Client: My target is a bacterial NIPSNAP domain-containing protein: MILVRDVFQLKFGKAKEAKALVKEVVAIQRKLGFASPRLLTDLTGPYYTFVMELTFQNLAEFEKALKEIMGNPEFGQWYQKMIPLVDSGRREVYTVVE

The starting nanobody is: EVQLVESGGGVVQPGGSLRLSCAASGFTSDIKFMYWYRQAAGIERELIASIHIDGSSYYVDSVKGRFTISRDNSENTMYLQMNSLRAEDTGLYYCAAETFETFLRGPGANPYWGQGTLVTVSS

Co-folded model of the target and the binder:
Amino acid sequence: MILVRDVFQLKFGKAKEAKALVKEVVAIQRKLGFASPRLLTDLTGPYYTFVMELTFQNLAEFEKALKEIMGNPEFGQWYQKMIPLVDSGRREVYTVVE
Amino acid sequence: EVQLVESGGGVVQPGGSLRLSCAASGFTSDIKFMYWYRQAAGIERELIASIHIDGSSYYVDSVKGRFTISRDNSENTMYLQMNSLRAEDTGLYYCAAETFETFLRGPGANPYWGQGTLVTVSS
């Protein structure tokens, strides 16, 4: 099992707008049959940090899921609206220790 | 080798029009998103318009109604029609592109960039 963590640095003053848009993408993911992501914001560390976490069985299932979501028109619309609110992003992938 | 080459920049009077092009080459997979960014002197590069492979588009408020983004997927070329140009539109205009592979590394992480084309709006 793997954990995929997407970490976004939001533009100063854009956190409310970004949080509203995140609700849209969670709904899109649910329609596609994905589990609901775990959503986190900074308590400490860099300000304006937003985190989305999902688990997958393995890398192949993650790649398949990513291809499906990138082909979805509703996701495309959401992504285009989200880009101007974000300074940077990174993806971290972990093996879950059982 | 992956390249994005912008063209069509130049000098124009206020109220005038320009059409920018971005030709993409060397891509081995579909370009899912293409973008126009603008950079005025002393300011950070800003997104102004984007277009998805399905043709849907997005504009920031400062260019809505004046600029039109389009793409020709068969030619891997994107366009920006800029009408009613203002002095504030002066800057270096960059093309950017995202593929499935860039998105796999993380959303918004490292798109491909062009070198830019200069637009000057002055009387």

How does it sit, numbering each chain sequentially?

Consultant: All structures and binding effects here come from calculation, not experiment. CDR3 lays Phe100, Phe103 and Leu104 against the target helix around Leu66, while its Pro107 meets target strand residues Asp6, Phe8 and Arg91. Binder Glu98 and the Gly108 backbone hydrogen-bond to target Tyr79. CDR1 and CDR2 cover the target's mostly helical surface from Met70 to Pro84.

Client: What does p.Tyr35Leu + p.Phe103Ile do?

Consultant: Predicted binding is essentially unchanged, so the start remains the reference. In CDR1, Leu35 only grazes target Ile83, where tyrosine rests. In CDR3, Ile103 keeps target Met70 but gives up Leu66, Phe75, Tyr79 and a backbone hydrogen bond to Arg91. The contacts don't explain why this costs so little.

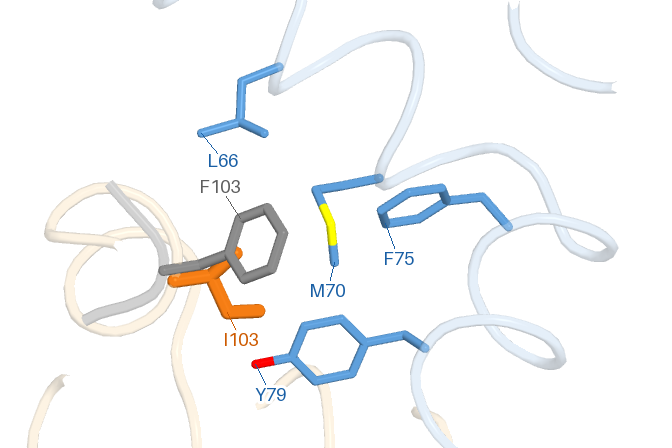
Replacement p.Phe103Ile, with the old side chain gray, the new one orange, and target Leu66, Met70, Phe75 and Tyr79 blue. Only one of the repeated predictions is pictured each time, with dashes for its possible hydrogen bonds; the text counts only contacts that most of the models share.

Client: And p.Pro107Phe + p.Gly108Ala, in CDR3?

Consultant: Predicted affinity rises, and this mutant becomes the reference. Phe107 keeps target Phe8 and trades charged Asp6 and Arg91 for Leu66, Phe75 and Tyr79, a hydrophobic cluster suited to a ring. Ala108 retains the backbone bond to target Tyr79 and adds one to the Gly89 backbone. Either replacement could be responsible.

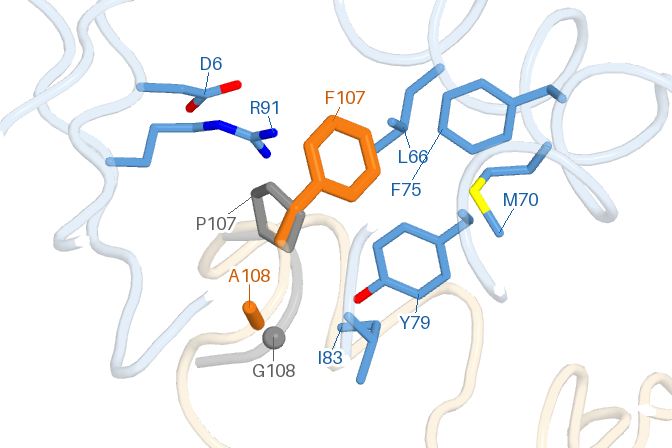
Replacements p.Pro107Phe + p.Gly108Ala among target Asp6, Leu66, Phe75, Tyr79 and Arg91.

Client: What about p.His52Phe, in CDR2?

Consultant: It is predicted to boost binding and is carried forward. Histidine only brushes target Gln80 in the reference, whereas phenylalanine lies against target Gly76. Glycine leaves an open patch on a helix, which a larger, less polar ring probably covers better.

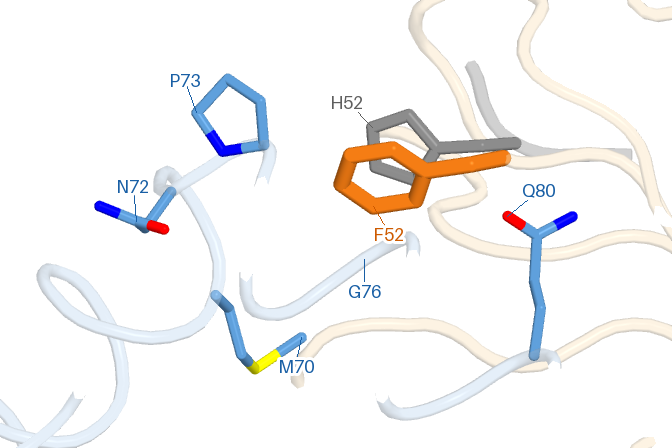
Replacement p.His52Phe beside target Pro73, Gly76 and Gln80.

Client: How does p.Phe52Ser + p.Glu98Leu fare?

Consultant: The predicted effect is strongly negative, so the reference stands. No reliable arrangement emerges, leaving the new contacts unknown. Serine lacks the ring that covers target Gly76, and leucine in CDR3 cannot make glutamate's hydrogen bond to target Tyr79. Both losses may matter.

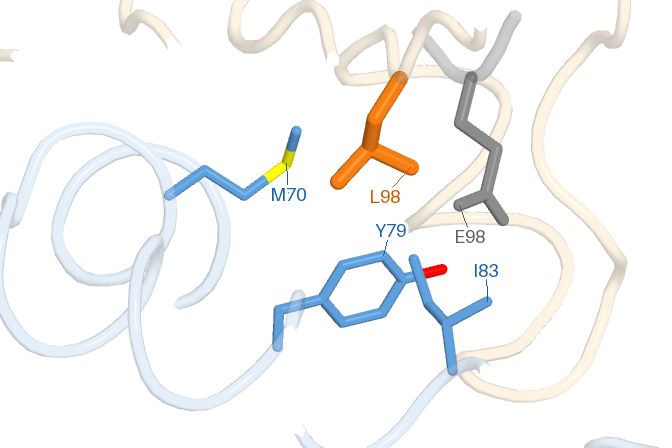
Replacement p.Glu98Leu with target Met70, Tyr79 and Ile83.

Client: What happens with p.Thr99Trp + p.Gly106Glu?

Consultant: Predicted affinity falls sharply, and neither is kept. The original CDR3 residues just skim target Met70 and Arg91, respectively, and their successors find no lasting contact. Binder Phe107 also loses target Leu66, and Ala108 its bond to target Gly89. Added bulk or the loss of glycine's flexibility may distort the loop.

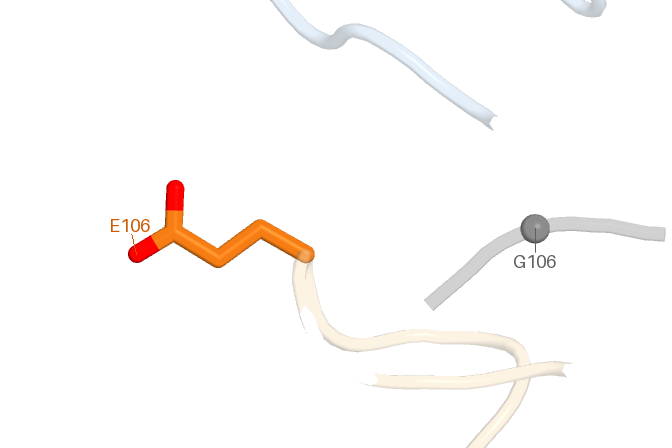
Replacement p.Gly106Glu, with the old binder overlaid on the new pose and no target residue near enough to draw.

Client: And p.Glu98Leu + p.Ala108Gly?

Consultant: This mutant is predicted to bind far worse and is set aside. The nanobody sits differently, with Leu98 hardly reaching target Met70 and Gly108 hardly reaching target Gly89. Their hydrogen bonds to target Tyr79 and Gly89 are gone, suggesting that these help position CDR3.

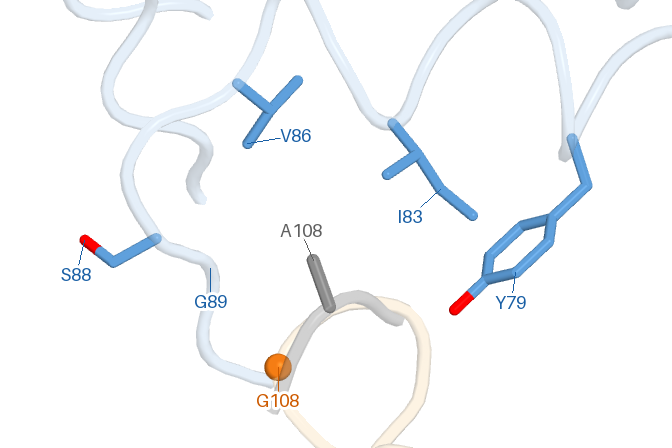
Replacement p.Ala108Gly near target Tyr79, Ile83 and Gly89.

Client: What of p.Ile51Ser + p.Ser56His, in CDR2?

Consultant: The predicted effect is roughly neutral, so the reference stays. Position 51 makes only glancing contact with target Gln80 either way. His56 keeps a backbone bond to that glutamine, adds a side-chain bond and leans on target Gln77. Possibly offsetting this, binder Phe100 loses target Met70, and binder Glu44 approaches the like-charged target Asp87.

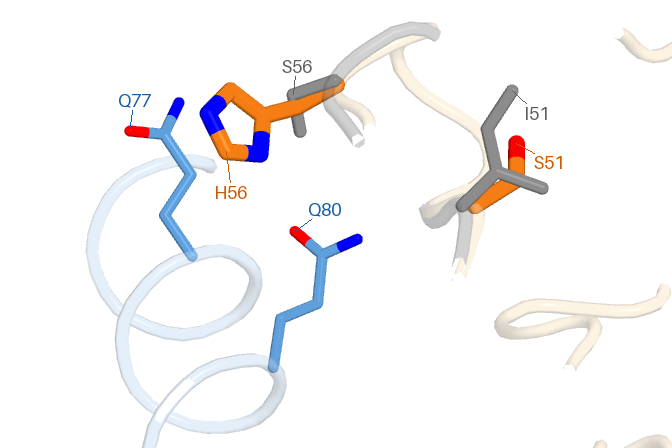
Replacements p.Ile51Ser + p.Ser56His beside target Gln77 and Gln80.

Client: How about p.Tyr35Ser + p.Phe107Glu?

Consultant: Predicted binding is greatly reduced, and both are dropped. Neither new residue holds a target contact. Tyr35 has little to lose, but Phe107 vacates the hydrophobic cluster, where a carboxylate would be costly to bury. Binder Ala108 also loses its backbone bonds to target Tyr79 and Gly89, so the damage plausibly extends along the loop.

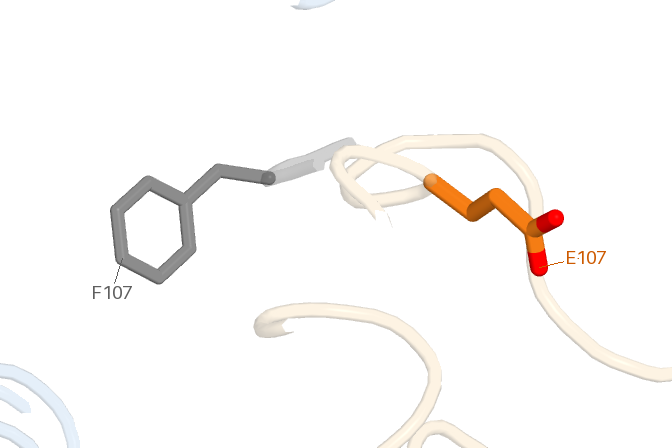
Replacement p.Phe107Glu, with the old binder superimposed on the new pose and no target residue within drawing range.

Client: And p.Phe107Pro + p.Ala109Ser?

Consultant: Predicted affinity holds about level, and the reference is retained. Pro107 touches target Asp6, Phe8 and Tyr79, while binder Phe103 takes over target Phe75. Position 109 still only skims target Gly89. This hints that Ala108 contributes to the earlier gain, although Ser109 clouds the comparison.

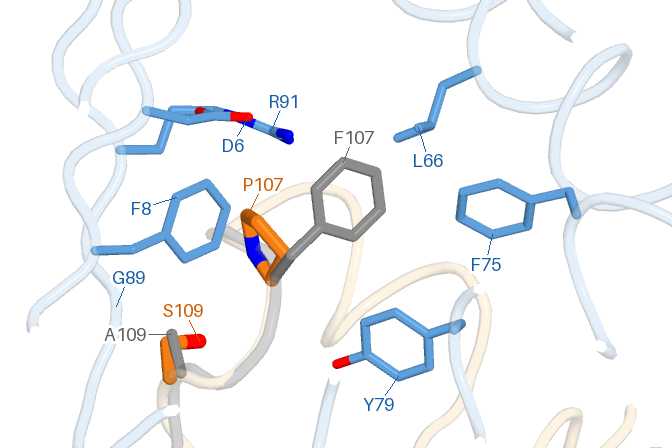
Replacements p.Phe107Pro + p.Ala109Ser with target Asp6, Phe8, Phe75, Tyr79 and Gly89.

Client: What does p.Lys32Tyr + p.Phe52Tyr give?

Consultant: The predicted effect is positive, making this the new reference. In CDR1, Tyr32 rests on target Met70 as lysine does. Tyr52 still covers target Gly76, adds Pro73 and hydrogen-bonds to the backbone of Met70 and Asn72. Binder Phe103 and Leu104 also gain contact with target Leu66 and Glu63, respectively. The Tyr52 hydroxyl is a plausible cause, but its share cannot be separated from that of Tyr32.

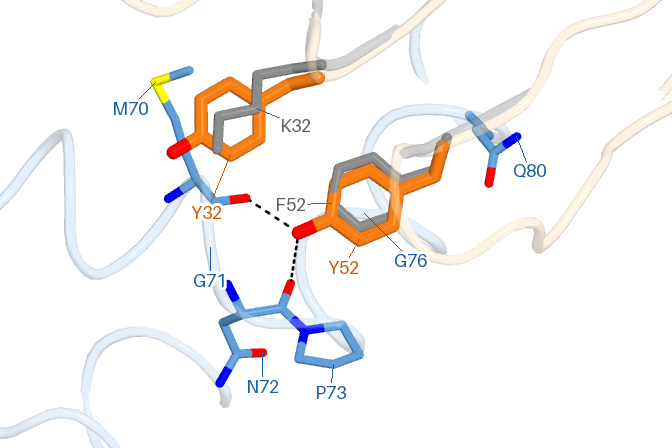
Replacements p.Lys32Tyr + p.Phe52Tyr against target Met70, Asn72, Pro73 and Gly76.

Client: What about p.Tyr35Pro + p.Phe107Arg?

Consultant: The pair is predicted to diminish binding severely and is not adopted. Arg107 leaves the hydrophobic cluster to lie against target Arg90, and Pro35 loses tyrosine's faint touch on target Tyr79 and Ile83. Proline may also disturb the nanobody's strand, and several CDR2 contacts with target Gln80 rearrange.

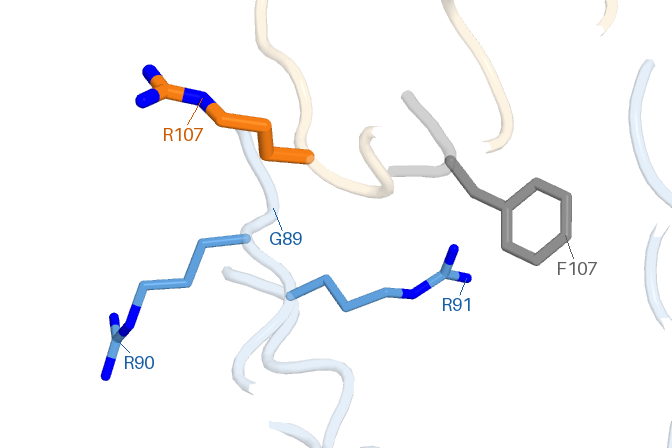
Replacement p.Phe107Arg near target Gly89, Arg90 and Arg91, with the old binder overlaid on the new pose.

Client: And p.Tyr52Asn by itself?

Consultant: Predicted affinity falls steeply, so Tyr52 stays. Asparagine makes only marginal contact around target Pro73 and Gly76, without tyrosine's bonds to the Met70 and Asn72 backbone. Binder Leu47 and Tyr58 also lose target Pro84. Asparagine can form hydrogen bonds, but seems too short to reach those partners or cover the helix.

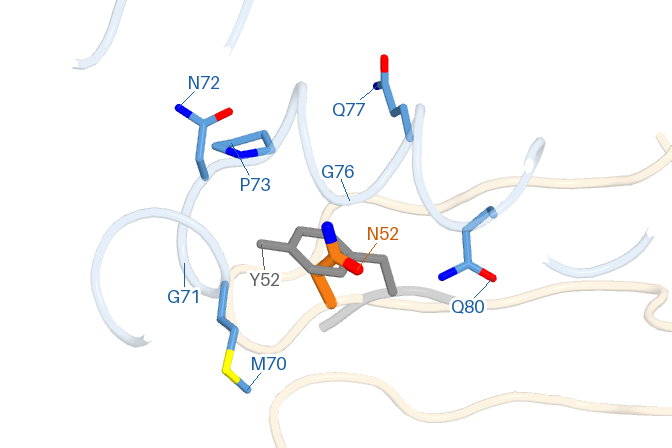
Replacement p.Tyr52Asn facing target Met70, Asn72, Pro73 and Gly76.

Client: How does p.Tyr52Arg + p.Phe107Trp compare?

Consultant: It is predicted to bind worse, leaving the reference in place. Arg52 bonds to the target backbone at Met70 and Gly71 and covers Gly76, but misses Pro73. Trp107 keeps target Phe8, Phe75 and Tyr79 but not Leu66. Each appears to be a partial substitute, and either could account for the decline.

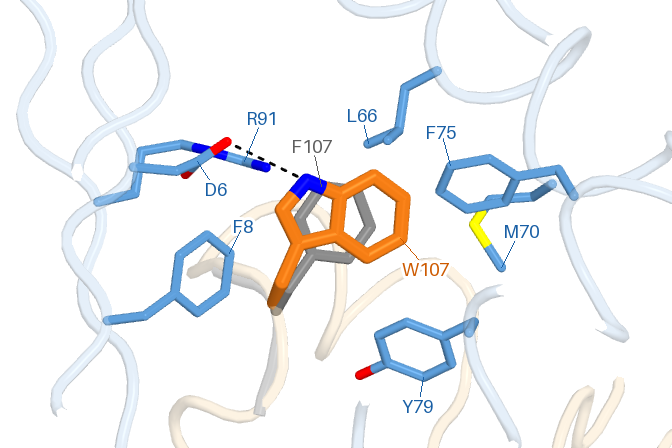
Replacement p.Phe107Trp among target Phe8, Leu66, Phe75 and Tyr79.

Client: What happens with p.Ser50Gln + p.Phe107Arg?

Consultant: Predicted binding is much reduced, and neither carries forward. In CDR2, Gln50 still engages target Gln80, now bonding to its backbone. Arg107 has no stable partner, and binder Ala108 loses its bond to target Gly89. Leaving the hydrophobic cluster without a ring is the likelier cause, though it is not isolated.

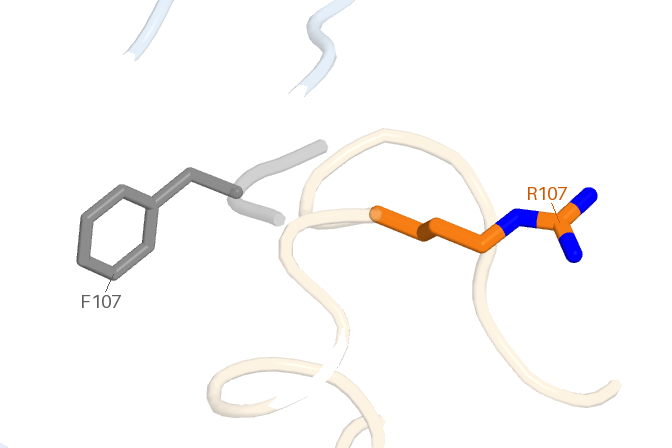
Replacement p.Phe107Arg, with the old binder laid over the new pose and no target residue close enough to show.

Client: And p.Glu98Phe + p.Phe107Lys?

Consultant: Here the predicted effect is heavily negative, so the reference holds. The nanobody adopts another pose. Phe98 meets target Met70 instead of bonding to Tyr79, and Lys107 merely brushes target Gly89. Both original residues engage target Tyr79, so removing them together probably unseats CDR3.

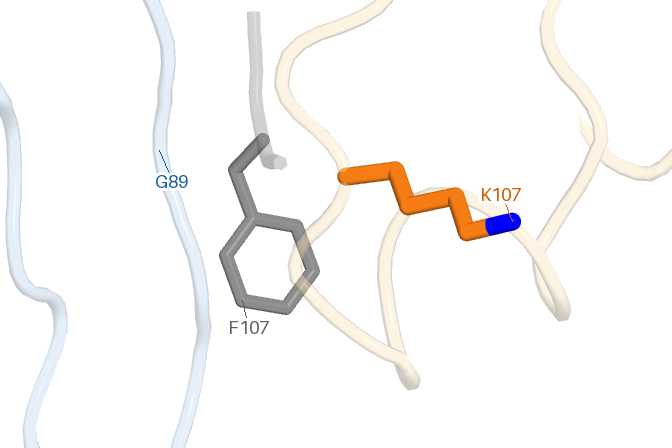
Replacement p.Phe107Lys near target Gly89, with the old binder superimposed on the new pose.

Client: What about p.Phe107Glu + p.Ala108Tyr?

Consultant: Predicted binding is about unchanged, and the reference remains. Glu107 again finds no steady partner. Tyr108 lacks alanine's backbone bonds, but lies against target Asp6, Phe8, Tyr79 and Gly89 and hydrogen-bonds to Asp6 and Arg91. Its ring seems to compensate by covering part of the surface that binder Phe107 vacates.

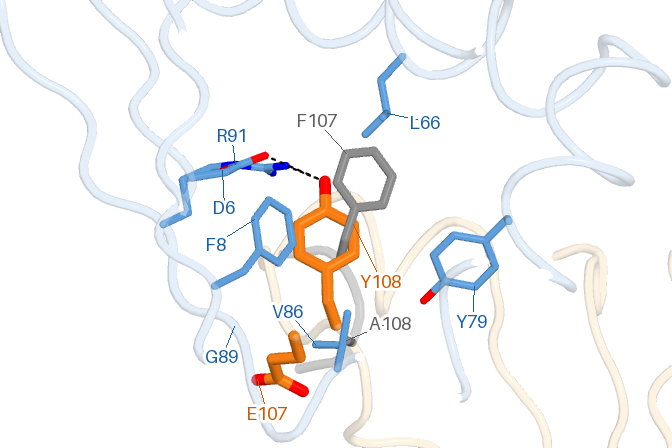
Replacements p.Phe107Glu + p.Ala108Tyr with target Asp6, Phe8, Tyr79, Gly89 and Arg91.

Client: Which design comes out best overall?

Consultant: The one carrying p.Lys32Tyr + p.His52Tyr + p.Pro107Phe + p.Gly108Ala, which is predicted to bind far better than the start. Its modelled interface is confident, and its sequence is: EVQLVESGGGVVQPGGSLRLSCAASGFTSDIYFMYWYRQAAGIERELIASIYIDGSSYYVDSVKGRFTISRDNSENTMYLQMNSLRAEDTGLYYCAAETFETFLRGFAANPYWGQGTLVTVSS

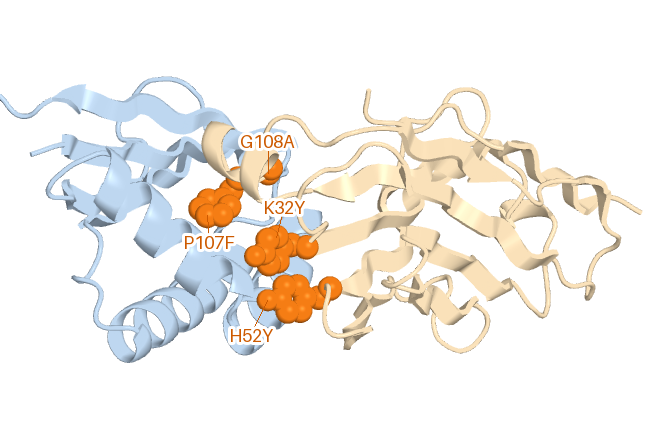
The whole final complex, with the target pale blue, the binder pale orange and side chains differing from the start as orange spheres.

Client: So what does this target want from a binder?

Consultant: The predictions favor an aromatic ring at binder position 52 over target Gly76, with tyrosine also reaching the nearby backbone. This position has the most direct evidence. They also favor a ring against target Phe8 and Tyr79. Binder Phe107 with Ala108 supplies one, though Pro107 with Ser109, or Tyr108 with Glu107, does about as well.

Around these, the favored design keeps Glu98 bonded to target Tyr79, CDR2 bonded to target Gln80, and Tyr32, Phe33, Phe100, Phe103 and Leu104 spread over the target's helices. Isoleucine appears tolerable at 103.

The predictions disfavor short polar residues at 52, hydrophobic residues at 98, added bulk at 99 and 106 together, and a charge at 107 without a neighboring ring to compensate. Apart from Asn52, those warnings all rest on paired replacements, so each position's share is uncertain.